Side-chain swaps in a minibinder against ProP activator

The target is the activator of osmoprotectant transporter ProP from Betaproteobacteria, possibly a single domain of it.

Target sequence: MLSMNTPAVATTPNPVQTARVLLKELQEKFAVFRDYQPLAIGIDKQLIALTPELNRKTLRIALGMHTNSLRYLKGMEKATHRFDLEGNSTDEVTEVHRTHATETLRERFKKNAEQRKAQRAAEAAQEAAEKAARQHAEKLNQLTAKFSRNRG

Starting minibinder, the initial template: MEEEEKSEEELEEILREFYRFAKKWYEETIKETFGDFGDPDDDEIEALMELMEEEFEEMEEEEEEE

Co-folded model of the target and the binder:
Amino acid sequence: MLSMNTPAVATTPNPVQTARVLLKELQEKFAVFRDYQPLAIGIDKQLIALTPELNRKTLRIALGMHTNSLRYLKGMEKATHRFDLEGNSTDEVTEVHRTHATETLRERFKKNAEQRKAQRAAEAAQEAAEKAARQHAEKLNQLTAKFSRNRG
Amino acid sequence: MEEEEKSEEELEEILREFYRFAKKWYEETIKETFGDFGDPDDDEIEALMELMEEEFEEMEEEEEEE
């Protein structure tokens, strides 16, 4: 089944890559992003006010990746205040938000360990199947050689 | 033989649970920061999954330093 969507791929990176570029630019421009400080509520509106041309979907993807990163979550566990683009302390981080960060990290490490275990099991099964196939081929070769040399 | 199918089903279930957690977390985090956006689309979820795949190595390195 051939894809009929040919025109757009060559001119624009995919939305995720575009968001990675934006995030890198934010980190270059603003210490709050570069140092993974807790972000002020409404920081997206502050960004849009500075650069009205920003694609809102691209910004959402970039901020979602940033706020779900391990480094951001680890900082949120200890965080007391949020900071805006100018580095001003704005809102407090509540104990509920710190606890959620801890729980999210715990769940991510648990899920990562489960995924790795499953990946190792799949690799072991593949190796076992390849080994069995090789042994089967050798048995067939031995039988073929026996019939060729044997008087039988 | 059935073990390989069970392992595949376990991976799918883990990914589905991960997708649900990532979608819920993304929605809640975005809502607190930006207000009401509605549900994330496939591109937004894909970005979170790519991030977490990249961070698998970082998580392993931190565990080994213990």
């Amino acid at each position: 089944m051939l894809s009929m969507n040919t025109p757009a791929v060559a001119t624009t990176p995919n939305p995720v890559q575009t968001a990675r570029v934006l995030l890198k630019e934010l980190q270059e421009k603003f210490a709050v992003f570069r140092d993974y400080q807790p972000l002020a509520i409404g920081i997206d509106k502050q960004l849009i006010a500075l650069t009205p041309e920003l694609n809102r979907k691209t910004l959402r993807i970039a901020l979602g990746m940033h706020t779900n990163s391990l480094r951001y979550l680890k900082g949120m566990e200890k965080a007391t205040h949020r900071f805006d683009l100018e580095g001003n302390s704005t809102d407090e981080v509540t104990e509920v938000h710190r606890t959620h960060a801890t729980e999210t990290l715990r769940e991510r490490f648990k899920k990562n360990a489960e995924q790795r275990k499953a990946q190792r099991a799949a690799e072991a099964a593949q190796e076992a199947a390849e080994k069995a196939a090789r042994q089967h081929a050798e048995k067939l070769n031995q039988l073929t050689a026996k019939f060729s040399r044997n008087r039988g | 033989m059935e073990e390989e199918e069970k392992s595949e089903e376990e991976l799918e279930e883990i990914l589905r649970e991960f997708y649900r957690f990532a979608k819920k977390w993304y929605e809640e985090t975005i809502k607190e920061t930006f207000g009401d956006f509605g549900d994330p689309d496939d591109d937004e979820i894909e970005a979170l999954m790519e991030l977490m795949e990249e961070e698998f190595e970082e998580m392993e390195e931190e565990e080994e330093e213990e």

All structures and binding effects described here are inferred by computation, not observed in experiments.

The first design, E44G/L51Y, is disfavored by the calculation. In the binder's second helix, E44 forms a salt bridge with target R60 and rests against target I61; glycine gives up nearly all of this. Tyrosine at 51 keeps leucine's contacts with target M65 and S69 but loses N68. The missing bridge is a plausible cost, though neither swap is tested alone.

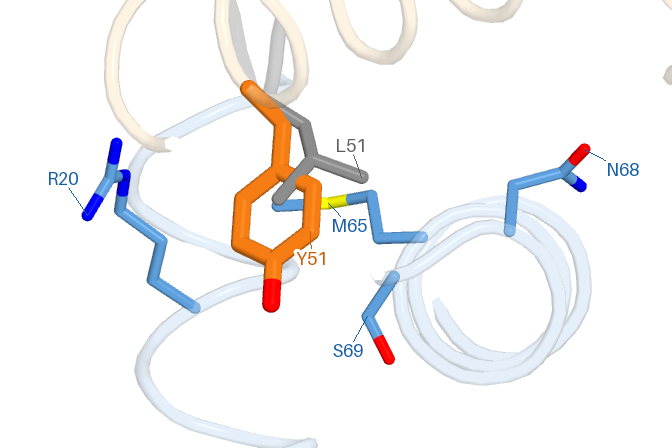
L51Y beside target R20, M65, N68 and S69, with the old side chain gray, the new one orange and target residues blue. Dashes in these pictures mark polar contacts in a single prediction; the text counts only contacts that most of the models share.

F34H/L48G is also disfavored. F34, in the binder's first helix, lies against target D44 and L63, whereas histidine reaches only L63. Glycine at 48 gives up the contact with target N68. Both swaps remove nonpolar surface, which probably loosens the fit.

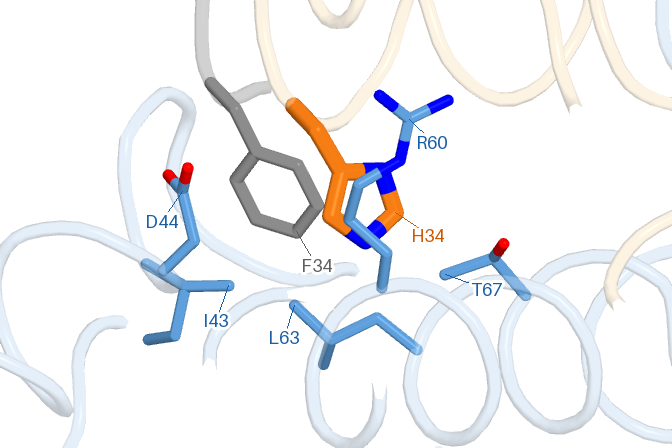
F34H with target I43, D44, R60, L63 and T67.

M52Y/E54Y is neither favored nor disfavored, and the template stays. Tyrosine at 52 meets target R108 as methionine does, while tyrosine at 54 loses a salt bridge to target R20. That bridge appears dispensable in this setting.

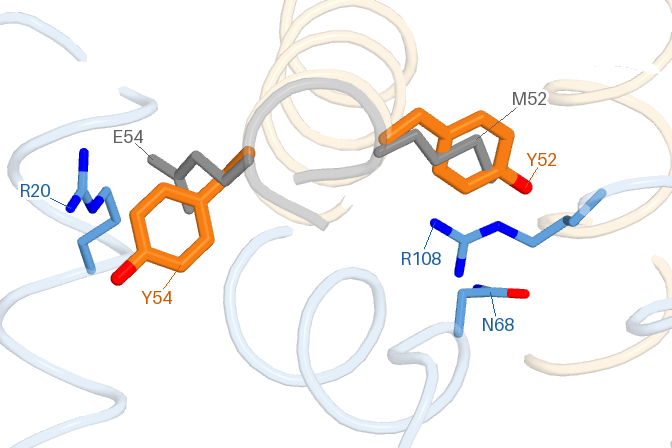
M52Y/E54Y with target R20, N68 and R108.

With E50Q/E55N, the design is disfavored. Neutral glutamine at 50 gives up a salt bridge to target R20. Binder E55 has more to lose: it lies against target S69 and L70, accepts a hydrogen bond from the L70 backbone and pairs with target R108. The shorter, uncharged asparagine only grazes this site.

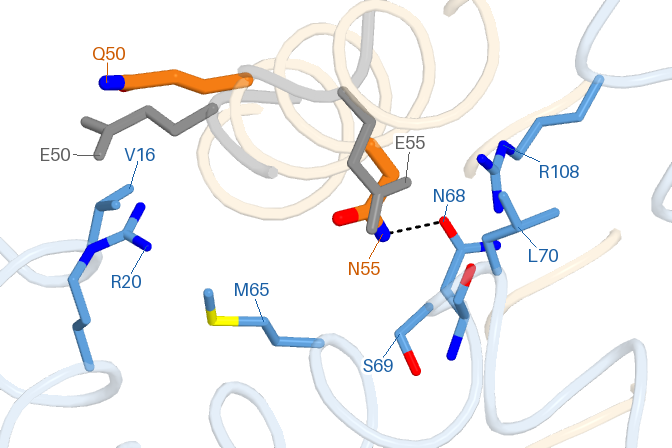
E50Q/E55N with target V16, R20, S69, L70 and R108.

E46Q/E60K makes no clear difference and is not kept. Binder position 46 loses its contact with target V16. Lysine at 60 still lies alongside target R116 but cannot form glutamate's salt bridge. Tolerance of a charge reversal suggests that this pairing matters little.

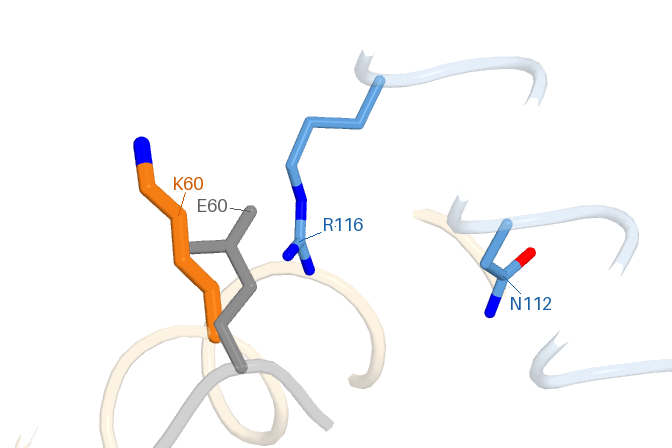
E60K with target N112 and R116.

I14Y/I30H comes out about level with the template. In the first helix, tyrosine at 14 trades a glancing contact with target E114 for a fuller one with Q115. Histidine at 30, like isoleucine, only brushes target R60 and G64. Losses elsewhere, including binder F18 against target K111, may offset the gain.

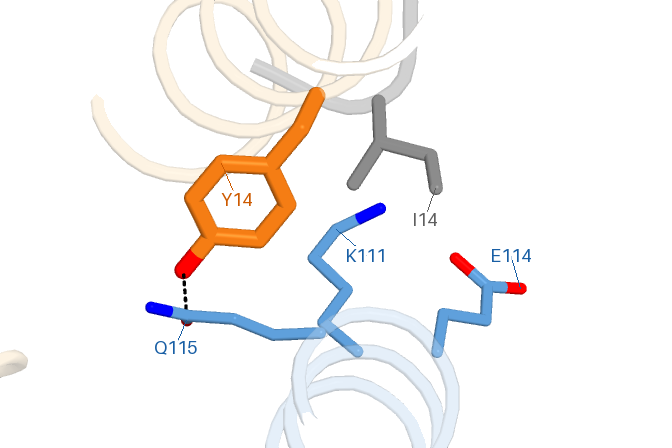
I14Y with target K111, E114 and Q115.

A47K/E60F is strongly disfavored. No reliable arrangement of the complex emerges, so only the old contacts offer clues. Binder A47 sits against target V16 and M65, a nonpolar patch likely to suit a long, charged lysine poorly. Phenylalanine at 60 cannot bridge to target R116, although losing that bridge is tolerated in E46Q/E60K.

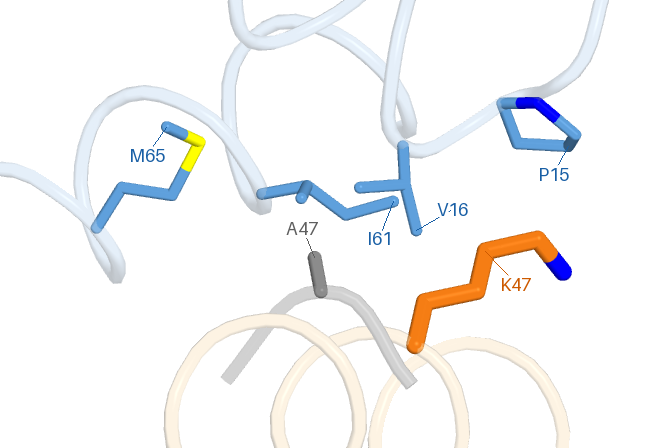
A47K with target P15, V16, I61 and M65.

A47V/E60Y is disfavored relative to the template. Valine keeps alanine's contact with target V16 but loses M65, and tyrosine at 60 leaves target R116 for F109. Binder Y26 also loses its hydrogen bond to the target R60 backbone. A branched residue at 47 may displace the helix, but the aromatic at 60 could share the blame.

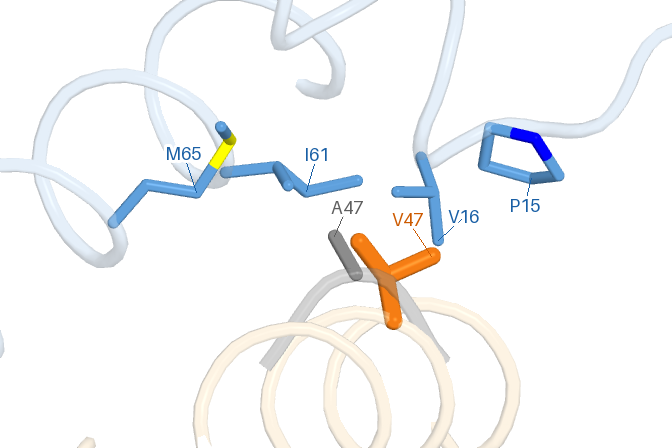
A47V with target P15, V16, I61 and M65.

For F18Y/E55S, the result is a strongly disfavored design whose position on the target is uncertain. One swap adds a hydroxyl to a ring that rests on target K111. The other leaves a serine, uncharged and probably too short to link target R108 and the L70 backbone.

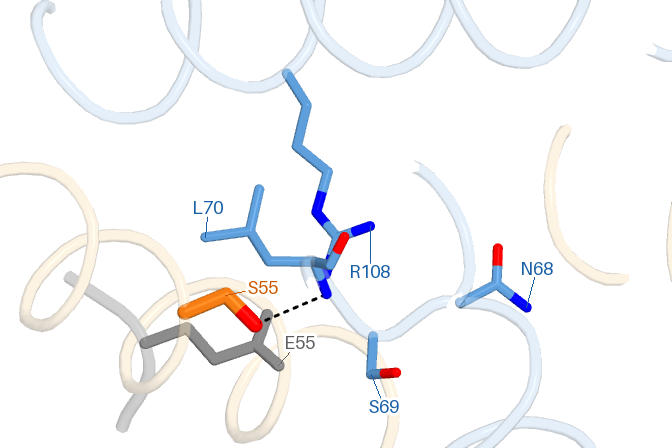
E55S with target N68, S69, L70 and R108.

E55K/E63I is strongly disfavored by the calculation, again without a dependable model of the complex. Lysine at 55 would put a positive charge beside target R108, plausibly turning attraction into repulsion. The effect of replacing binder E63, which touches target F109, cannot be separated from this.

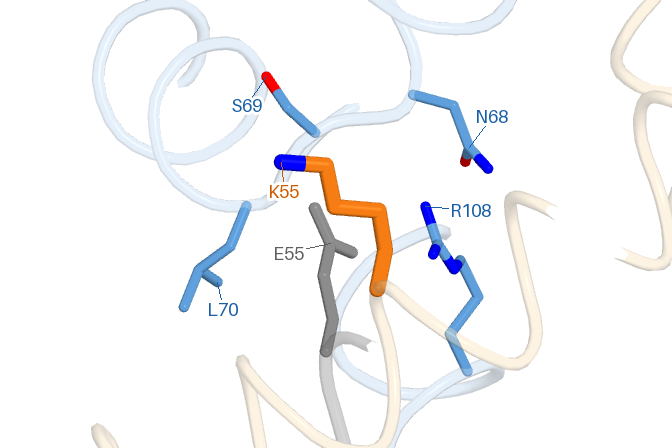
E55K with target N68, S69, L70 and R108.

F34N/E55D is disfavored, and its contacts cannot be assigned reliably. Aspartate preserves the charge at 55 but is one methylene shorter, so reach may matter as well as charge. Alternatively, the cost may lie in the polar asparagine replacing a ring that covers target L63.

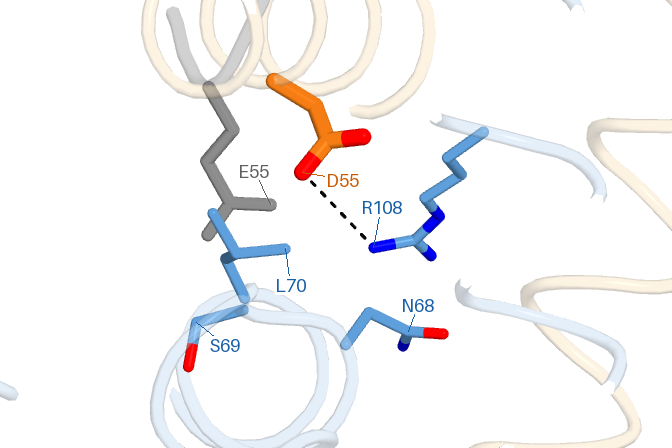
E55D with target N68, S69, L70 and R108.

Between I30A/E46V and the template, the calculation has no clear preference, so neither swap is kept. Alanine at 30 gives up only faint contacts with target R60 and G64, and valine at 46 skims target V16, where glutamate rests more fully. Both positions have now accepted two different replacements, suggesting that they contribute little in this template.

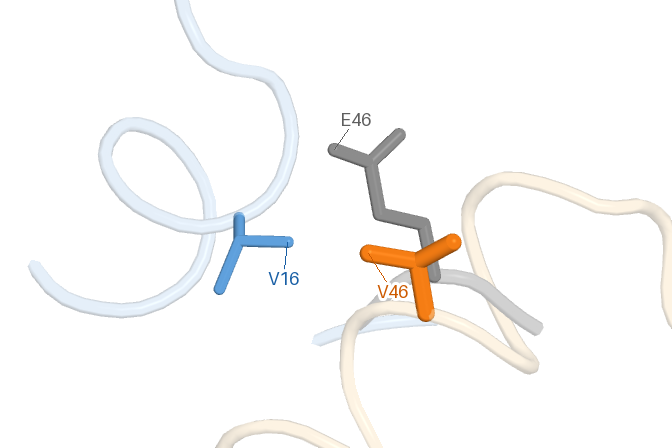
E46V with target V16.

M1Q/L51F is favored by the calculation and becomes the template. Binder position 1 makes no lasting contact before or after, which points to 51 as the likelier cause without proving it. Phenylalanine keeps target M65 and S69 and loses N68; a flat nonpolar ring is generally a good partner for methionine. Tyrosine makes the same contacts, so the earlier result may reflect its hydroxyl or the accompanying E44G.

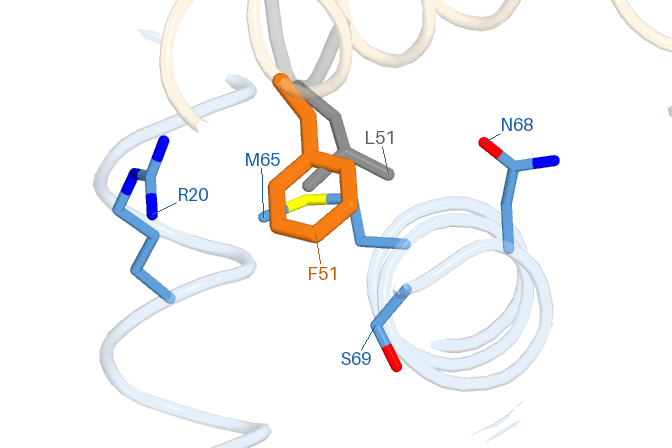
L51F with target R20, M65, N68 and S69.

Adding E17S/T33L gives a favored design, and both swaps pass into the template. Binder E17 pairs with target K111 but also sits near the like charge of target E114. Serine hydrogen-bonds to K111 without that repulsion. Leucine at 33 preserves the main-chain hydrogen bond to target G42, while nearby binder F34 gains a backbone hydrogen bond with target K45. Charge relief, a better-seated helix end or both may explain the gain.

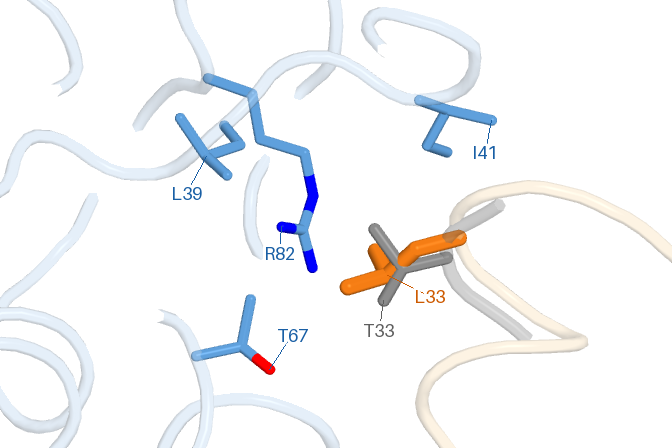
T33L with target L39, I41, T67 and R82.

L48F/E53M is strongly disfavored. In the current template, binder L48 rests on target M65 and N68; phenylalanine keeps M65 but trades N68 for G64. Binder W25 also loses a hydrogen bond to target T67, hinting that the larger ring disturbs its neighbors. Methionine at 53 lies more closely against target Q115 than glutamate does, and its share of the outcome is unknown.

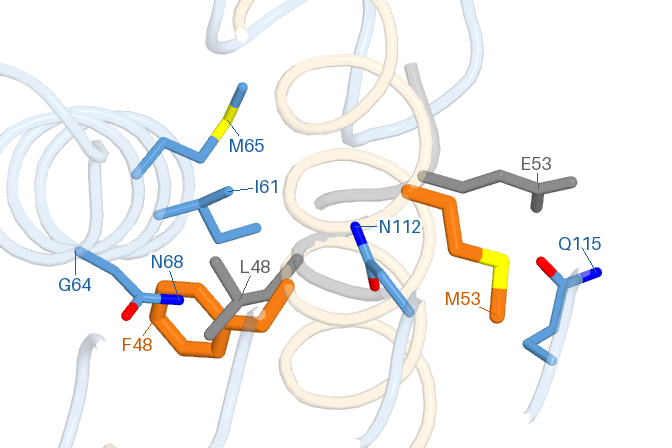
L48F/E53M with target G64, M65, N68 and Q115.

With E10N/F37N, the calculation strongly disfavors the design. F37, in the loop between the binder's helices, lies against target D44, R56 and R60, and an aromatic ring suits the flat ends of arginine side chains. The small, polar asparagine merely brushes R60. Position 10 also loses its contact with target A118, but the loop gives up more and is the likelier source of the cost.

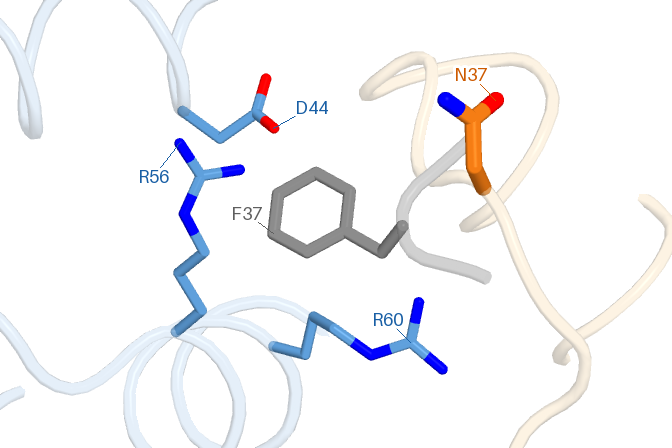
F37N with target D44, R56 and R60.

E10D/L48I is disfavored, although both swaps are chemically conservative. The shorter aspartate no longer reaches target A118. Isoleucine at 48, like phenylalanine, exchanges target N68 for G64, and binder W25 loses its hydrogen bond to target T67 along with contacts to L73 and H100. Leucine's particular shape may matter here, though W25 also loses contacts in E10N/F37N, so position 10 cannot be excluded.

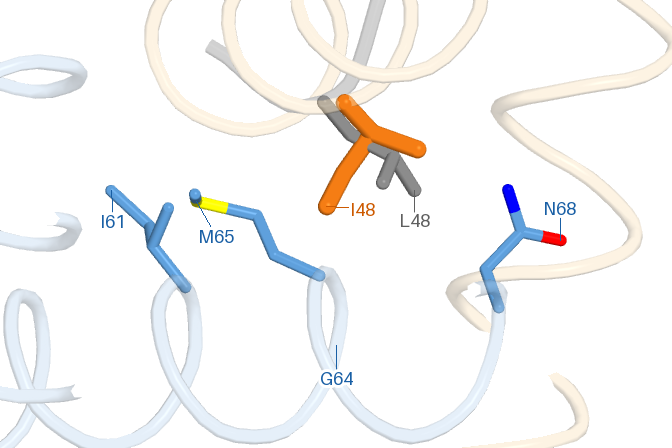
L48I with target I61, G64, M65 and N68.

F18L/F34M is favored and takes over as the template. Leucine at 18 keeps the ring's contacts with target K111 and Q115. Methionine at 34 retains target D44, L63 and the backbone hydrogen bond with K45, while exchanging I43 for R60. Its neighbor, binder L33, now settles against target L39 and L63. A flexible nonpolar chain may fit this corner better than a rigid ring, but either swap could contribute.

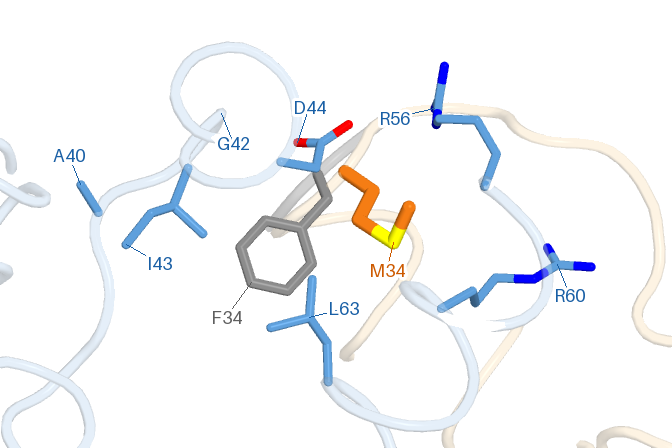
F34M with target G42, I43, D44, R60 and L63.

For E28Y/F56L, the outcome is disfavored, and the template is unchanged. Tyrosine at 28 loses only a faint contact with target H100. Binder F56 spans target L70, R108, F109 and N112, whereas leucine reaches N112 alone. The smaller side chain probably leaves too much of this patch uncovered.

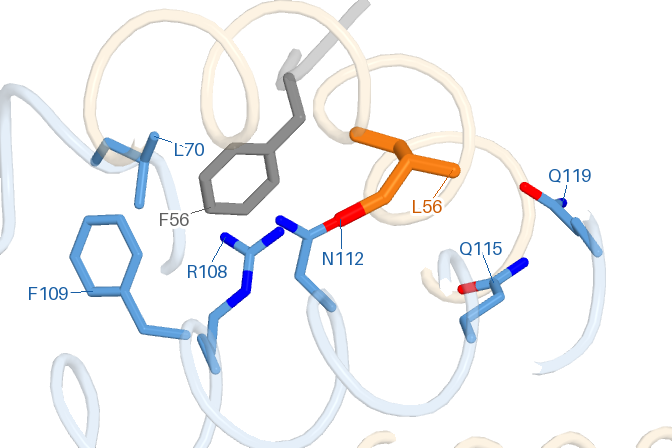
F56L with target L70, R108, F109 and N112.

The best design overall carries M1Q/E17S/F18L/T33L/F34M/L51F. The calculation strongly favors it over the starting minibinder and models its interface with confidence.

Final sequence: QEEEEKSEEELEEILRSLYRFAKKWYEETIKELMGDFGDPDDDEIEALMEFMEEEFEEMEEEEEEE

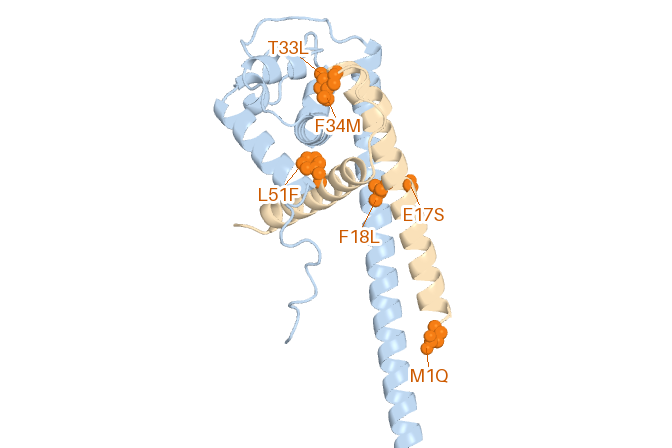
The whole final complex, with the target pale blue, the binder pale orange and the side chains that differ from the start as orange spheres.

The predictions favor a binder that covers the target from R56 to L73 with well-fitted nonpolar side chains and places acids against its arginines. Because every swap comes paired with another, preferences at single positions remain inferences. On the binder's second helix, they point to glutamate at 55 for target R108 and the L70 backbone, and glutamate at 44 for target R60. They also favor a small alanine at 47, leucine at 48 and phenylalanine at 51 over target V16, M65, N68 and S69, with another phenylalanine at 56 against target L70 and F109.

In the loop, the predictions favor an aromatic ring at 37 beside target R56 and R60. On the first helix, they favor leucine at 33 and methionine at 34 near target L63, with neutral serine at 17 and leucine at 18 by target K111. Binder W25 makes extensive modelled contacts, although it is never swapped. Positions 14, 30, 46, 52 and 54 appear more forgiving. The changes to avoid are those seen in disfavored designs: shortening E55 or reversing its charge, glycine at 44 or 48, extra bulk at 47, a different shape at 48, polar residues at 34 or 37, and a smaller side chain at 56.